Biochemist: The target is a DUF1508 domain-containing protein from Pseudonocardiaceae: MAMLVYLHKEEETAASVRYRFHTDGGAERFLVLDKTSETIQPDDGNRDGVFRAAAGKLAKAWLSTHQAPDRLVHQS

The starting binder is a nanobody, numbered sequentially along its chain: QLQLVESGGGLVQAGGSMRLSCAASGTLYPATMGWHRQAPGKQRELVAKIYNTSTYYDDSVKGRFTISRDNTKNTVYLQMNSLKVEDTAVYYCAARVDMIDGLKYWGQGTQVTVSS

Here is the predicted structure of the unmutated complex.
Amino acid sequence: MAMLVYLHKEEETAASVRYRFHTDGGAERFLVLDKTSETIQPDDGNRDGVFRAAAGKLAKAWLSTHQAPDRLVHQS
Amino acid sequence: QLQLVESGGGLVQAGGSMRLSCAASGTLYPATMGWHRQAPGKQRELVAKIYNTSTYYDDSVKGRFTISRDNTKNTVYLQMNSLKVEDTAVYYCAARVDMIDGLKYWGQGTQVTVSS
Repeated sequence: MAMLVYLHKEEETAASVRYRFHTDGGAERFLVLDKTSETIQPDDGNRDGVFRAAAGKLAKAWLSTHQAPDRLVHQS
Repeated sequence: QLQLVESGGGLVQAGGSMRLSCAASGTLYPATMGWHRQAPGKQRELVAKIYNTSTYYDDSVKGRFTISRDNTKNTVYLQMNSLKVEDTAVYYCAARVDMIDGLKYWGQGTQVTVSS
């Protein structure tokens, strides 16, 4: 079965970007991209498969363009 | 883990060219690779980095240096043209596996000396 993870940009500053992410029907969670350290961390500290899928999609976009898109969708 | 081995450094006259290579080996495949340099008495600074086909260059080397990567060999190259005395430094290869793990891996460094 394919897994869909949606990301929506909530806030962006010069130093960081916060995204809300979730699966279909799943709880909303948050992650932060730190532009200086180039790291992505979950607000709740839970680095499970859903987080890793969301973070991977965001990382690919960021490393390719150095821009944080308003919306992203991971499909595996 | 991940080991980085640089090669290709040495002595070159100003205006000359040199190509550095950095081979990555181990069980990890790094998402990004790049080059830093450290001149005597100065801090280590980013020179260039690459992710897939996306590249970044420090302003001081833009137009003179070209970074490239052979993903099948996990090897990154730095082609340095129109070399200047101020490019003299130890050049370090660096790699990062992903943005979740903040750990950077470094090579041993290779000396590049540009004489006038």

What does the site look like?

Structural biologist: It spans the target's helical residues from F51 to T65, strand residues including E38 and I40, and nearby loops. All structures and binding effects here are predictions, not experimental findings. Each step is compared with the baseline, the best design so far.

Biochemist: What does I to D at position 100, in CDR3, do to complex formation?

Structural biologist: It is predicted to be strongly disfavoured. I100 rests against target F51, R52 and A55, and its backbone hydrogen-bonds to Q41. The aspartate variant cannot be placed reliably, but a charge probably suits this largely nonpolar patch poorly.

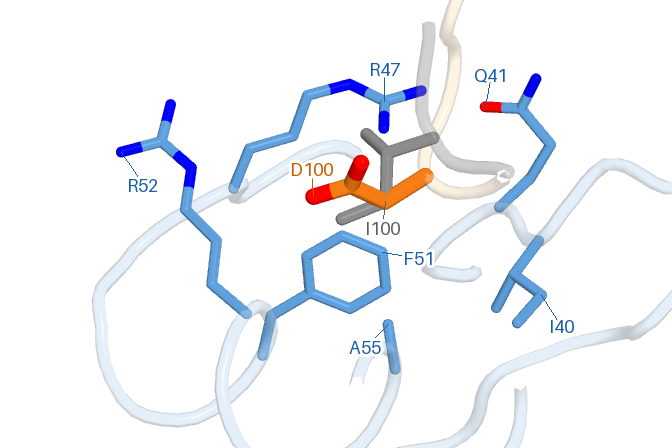
I to D at position 100 near target F51, R52 and A55, with the old side chain gray, the new one orange and target residues blue. The close-ups each come from a single predicted structure, whose polar contacts are dashed; the text follows the consensus of the predictions, so the two can differ.

Biochemist: Does M to L at position 99, also in CDR3, affect binding at all?

Structural biologist: Yes, it weakens predicted binding. Methionine nestles among target L33, E38, T39, I40, A59, W62 and L63. Leucine keeps the backbone hydrogen bond with I40 but loses L33, T39 and W62, perhaps because its branched side chain has less reach.

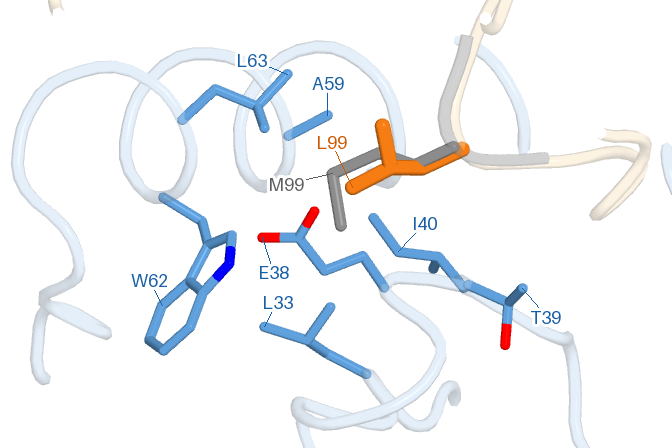
M to L at position 99 among target L33, I40, W62 and L63.

Biochemist: Could R to I at position 96, in CDR3, cost the binder some grip?

Structural biologist: No, the modelled grip tightens, and this becomes the baseline. Arginine's hydrogen bond to the target's S37 backbone gives way to isoleucine packing against E38. Binder D101 and K104 gain salt bridges to target R52 and E38 respectively, although I100 loses its bond to target Q41. The compact side chain may let the loop settle differently.

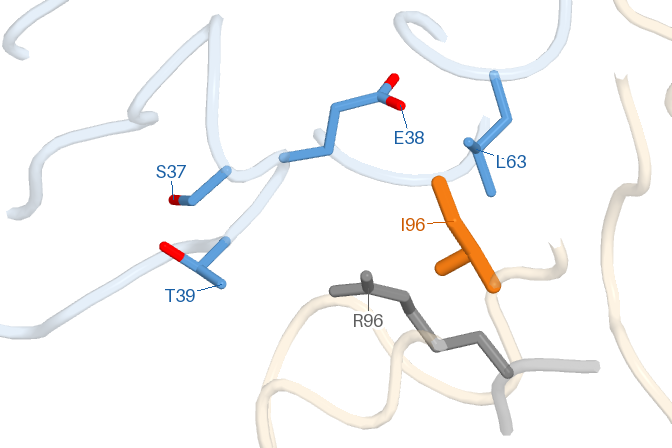
R to I at position 96 beside target S37 and E38.

Biochemist: What is the prediction for Y to I at position 29, in CDR1?

Structural biologist: Complex formation is predicted to be essentially unaffected, so tyrosine stays. Neither residue touches the target consistently, which probably explains the indifference.

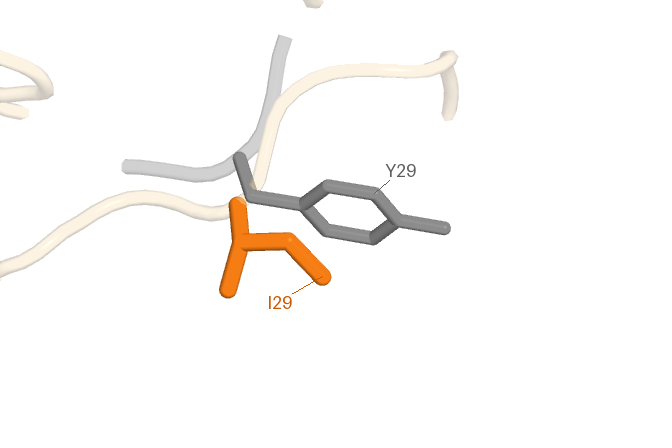
Y to I at position 29, with no target residue close enough to show.

Biochemist: Does D to S at position 98, in CDR3, do anything to binding?

Structural biologist: Yes, it strengthens predicted binding and is carried forward. Neither residue has a lasting target contact, but binder framework residue L46 now meets target H66, while binder K49 lies against L63 and hydrogen-bonds to the W62 backbone. The benefit seems indirect, perhaps through loop shape or the removal of a negative charge.

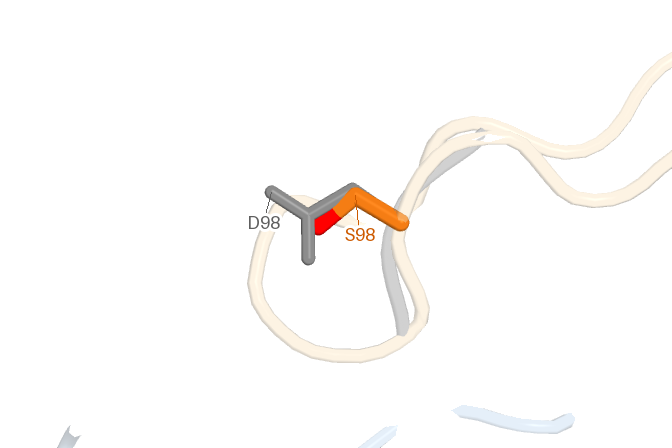
D to S at position 98, with no target residue near enough to draw.

Biochemist: Could Y to W at position 51, in CDR2, loosen the grip?

Structural biologist: Yes, the computed grip loosens greatly. Tyrosine lies across target K60, L63 and S64, whereas tryptophan retains only L63, adding a hydrogen bond to its backbone. Binder I100 gains target R52, but binder T32, L46 and K49 lose contacts with L63, H66 and W62 respectively. The larger ring may shift the binder along the helix.

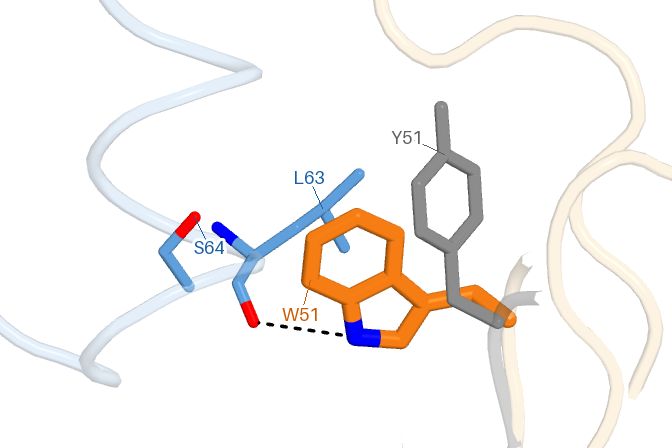
Y to W at position 51 near target L63 and S64, with the old binder laid onto the new pose.

Biochemist: How does complex formation respond to K to T at position 104, in CDR3?

Structural biologist: It is predicted to stay about the same, and lysine remains. Threonine only grazes target S37 and gives up the salt bridge to E38, while binder L46 and K49 lose their recently gained contacts. These losses leave the neutral outcome unexplained.

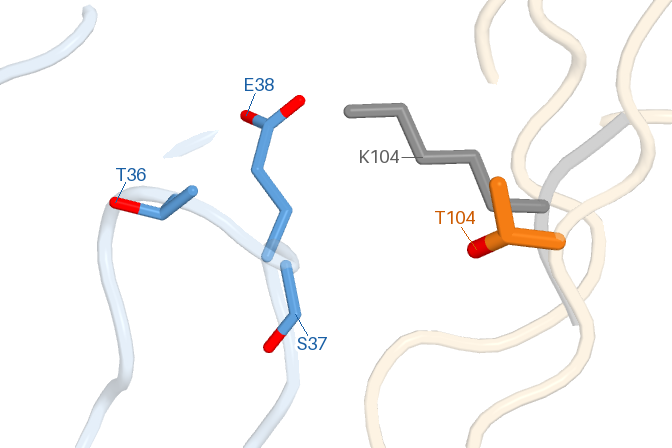
K to T at position 104 beside target T36, S37 and E38.

Biochemist: Does I to F at position 100 change binding?

Structural biologist: Yes, it sharply weakens predicted binding. In this baseline, isoleucine touches target F51 and A55, and its backbone hydrogen-bonds to R47. Phenylalanine keeps A55 and R47 but loses F51, and binder D101 loses its salt bridge to R52. A rigid ring may fit this patch badly.

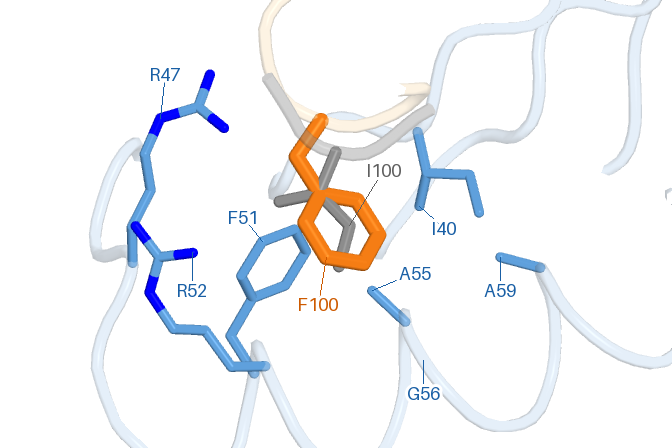
I to F at position 100 near target R47, F51, R52 and A55.

Biochemist: Could M to L at position 99 cost any grip on the present baseline?

Structural biologist: Yes, the predicted loss is large this time. Leucine again misses target L33 and W62, and binder L46 and K49 also lose their contacts with H66, W62 and L63. Methionine's long, flexible chain appears to help seat the wider interface.

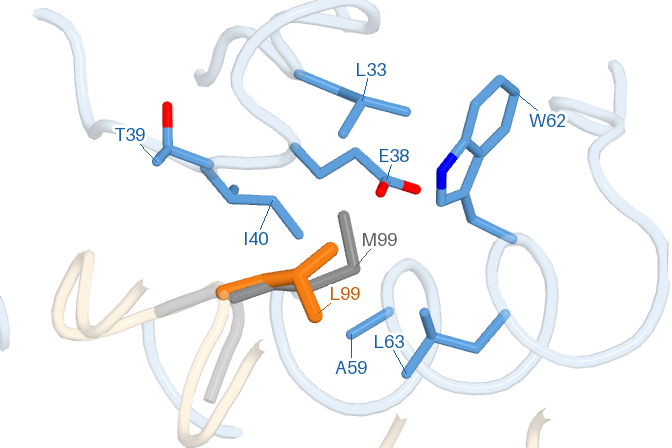
M to L at position 99 with target L33, I40, A59 and W62.

Biochemist: What is expected of T to A at position 32, in CDR1?

Structural biologist: Complex formation is predicted to be strongly favoured, and A32 joins the baseline. Both residues touch target L63, and binder K49 loses its hydrogen bond to the W62 backbone, so the contacts don't explain the gain. Possibly a small side chain without a hydroxyl sits more comfortably against leucine.

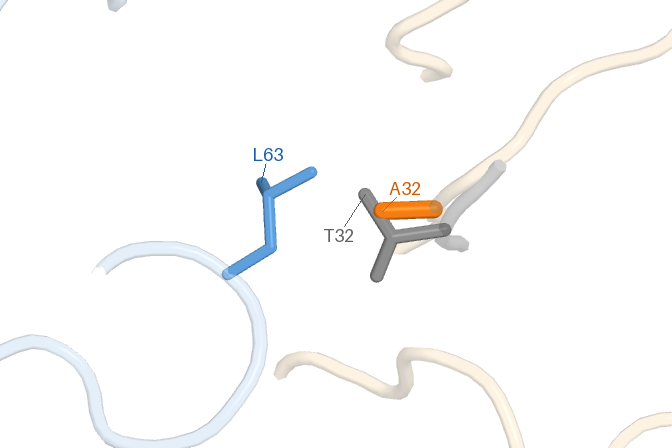
T to A at position 32 against target L63.

Biochemist: Does K to Q at position 104 make any difference?

Structural biologist: Yes, it weakens modelled binding. The salt bridge to target E38 gives way to hydrogen bonds with the S37 and E38 backbones, and binder K49 stops packing against H66. Lost charge alone is an incomplete explanation, since threonine is tolerated here, albeit on an earlier baseline.

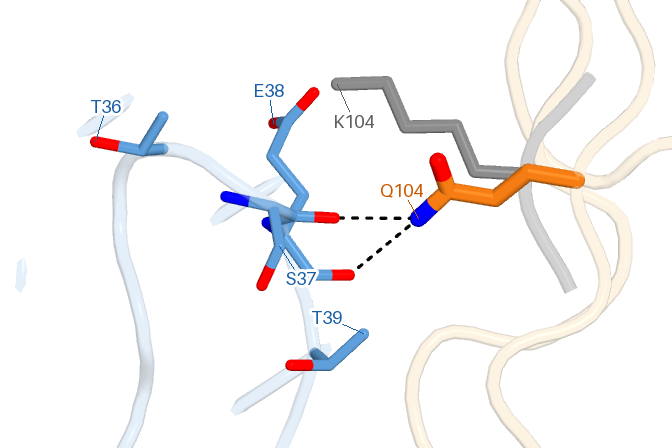
K to Q at position 104 beside target S37 and E38.

Biochemist: Could G to A at position 102, in CDR3, weaken the hold?

Structural biologist: No, the predicted hold stays much as before, and glycine is kept. Either residue merely brushes target T39, so the added methyl seems to find room without offering useful packing.

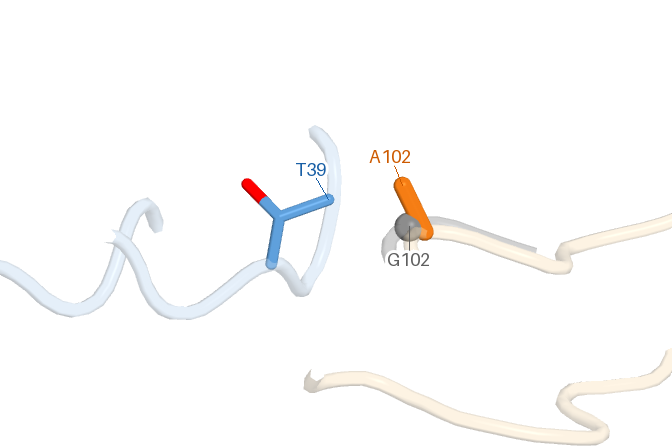
G to A at position 102 near target T39.

Biochemist: What does D to N at position 101, in the same loop, mean for complex formation?

Structural biologist: It is predicted to be largely unaffected, so the baseline stands. Aspartate forms a salt bridge with target R52, whereas asparagine has no persistent partner. That bridge may contribute little overall, as often happens when water competes for charged groups.

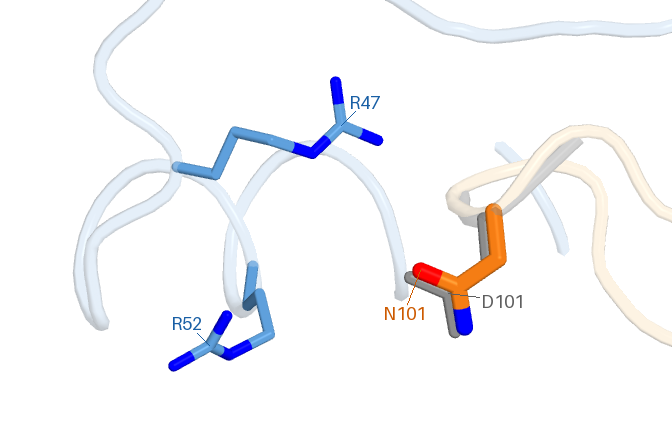
D to N at position 101 near target R47 and R52.

Biochemist: Does Y to F at position 56, in CDR2, matter to binding?

Structural biologist: Not really, the prediction is neutral, and tyrosine stays. Both rings lean on target H66, suggesting that this contact has no need of the hydroxyl.

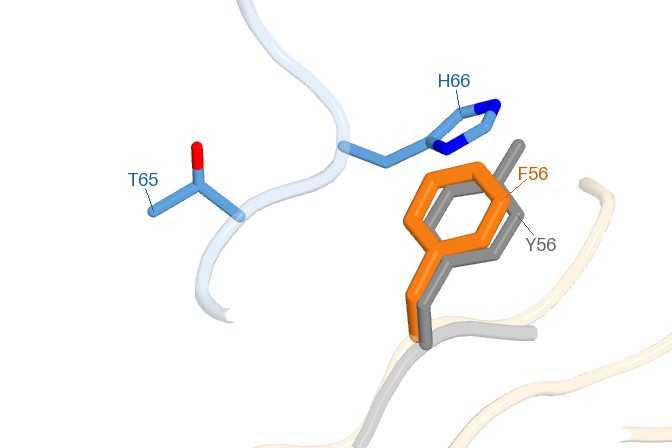
Y to F at position 56 beside target T65 and H66.

Biochemist: Might I to L at position 100 cost some grip?

Structural biologist: No, the computed grip is about the same, and isoleucine remains. Leucine preserves the backbone bond to target R47 and the packing against A55, while trading F51 for R52. An aliphatic side chain of the same size apparently serves equally well.

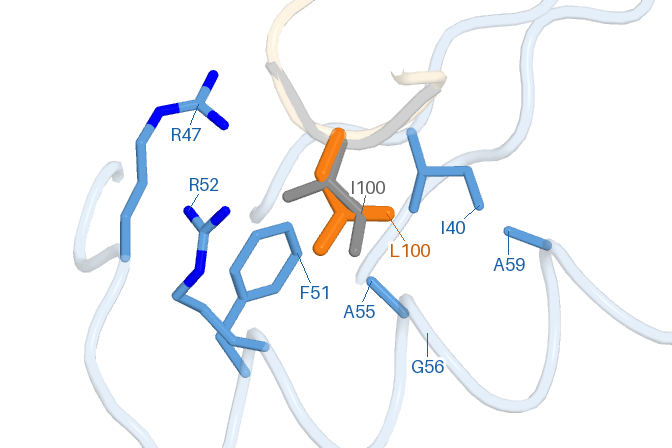
I to L at position 100 among target R47, F51, R52 and A55.

Biochemist: How does Y to F at position 51 bear on complex formation?

Structural biologist: It is predicted to change little, so the replacement is not adopted. Phenylalanine covers target K60, L63 and S64 just as tyrosine does. Taken with tryptophan, this suggests that ring size matters more than the hydroxyl.

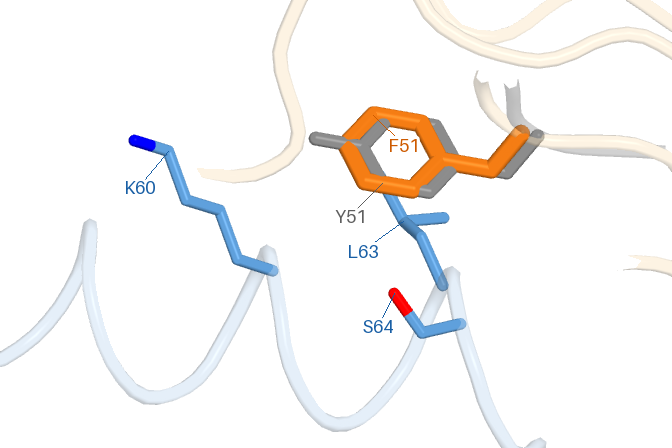
Y to F at position 51 against target K60, L63 and S64.

Biochemist: Does I to Y at position 100 do anything to binding?

Structural biologist: Yes, it greatly weakens predicted binding. Tyrosine retains target R47, F51 and A55 and even adds R52, so the contacts alone don't account for it. Since phenylalanine also fares badly, the likely cost is accommodating an aromatic ring.

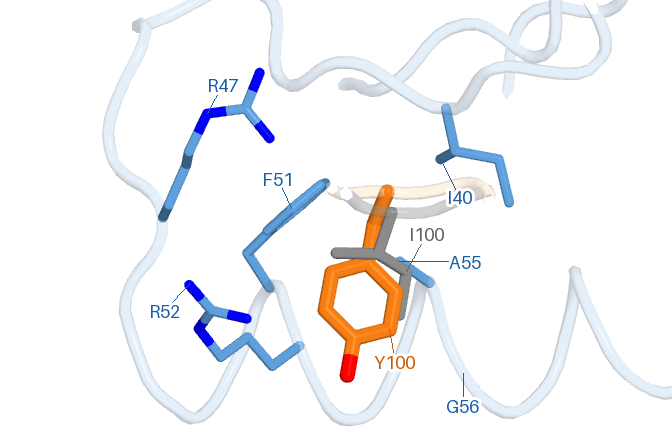
I to Y at position 100 near target R47, F51, R52 and A55.

Biochemist: Which design comes out best overall?

Structural biologist: The one combining R to I at position 96, D to S at position 98 and T to A at position 32. It is predicted to bind far better than the start, with a confidently modelled interface: QLQLVESGGGLVQAGGSMRLSCAASGTLYPAAMGWHRQAPGKQRELVAKIYNTSTYYDDSVKGRFTISRDNTKNTVYLQMNSLKVEDTAVYYCAAIVSMIDGLKYWGQGTQVTVSS

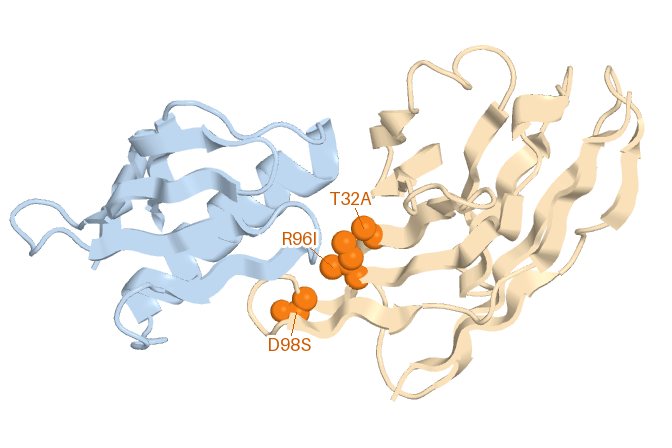
The final complex, with the target pale blue, the binder pale orange and the replaced side chains A32, I96 and S98 as orange spheres.

Biochemist: So what does this target want from a binder?

Structural biologist: The predictions favour closely fitted nonpolar packing, centred on CDR3. That means methionine at binder position 99, reaching target L33 and W62 while its backbone pairs with I40, and isoleucine or leucine at 100 against target A55. Position 51 suits tyrosine or phenylalanine across target K60, L63 and S64.

Around that core, they favour alanine at 32 beside target L63, isoleucine at 96 against target E38, and serine at 98. Binder K49 and K104 form salt bridges with E38, although threonine is tolerated at 104. Positions 29, 56, 101 and 102 accept the replacements tried.

The choices to avoid, by these predictions, are aspartate or an aromatic ring at 100, leucine at 99, tryptophan at 51 and glutamine at 104.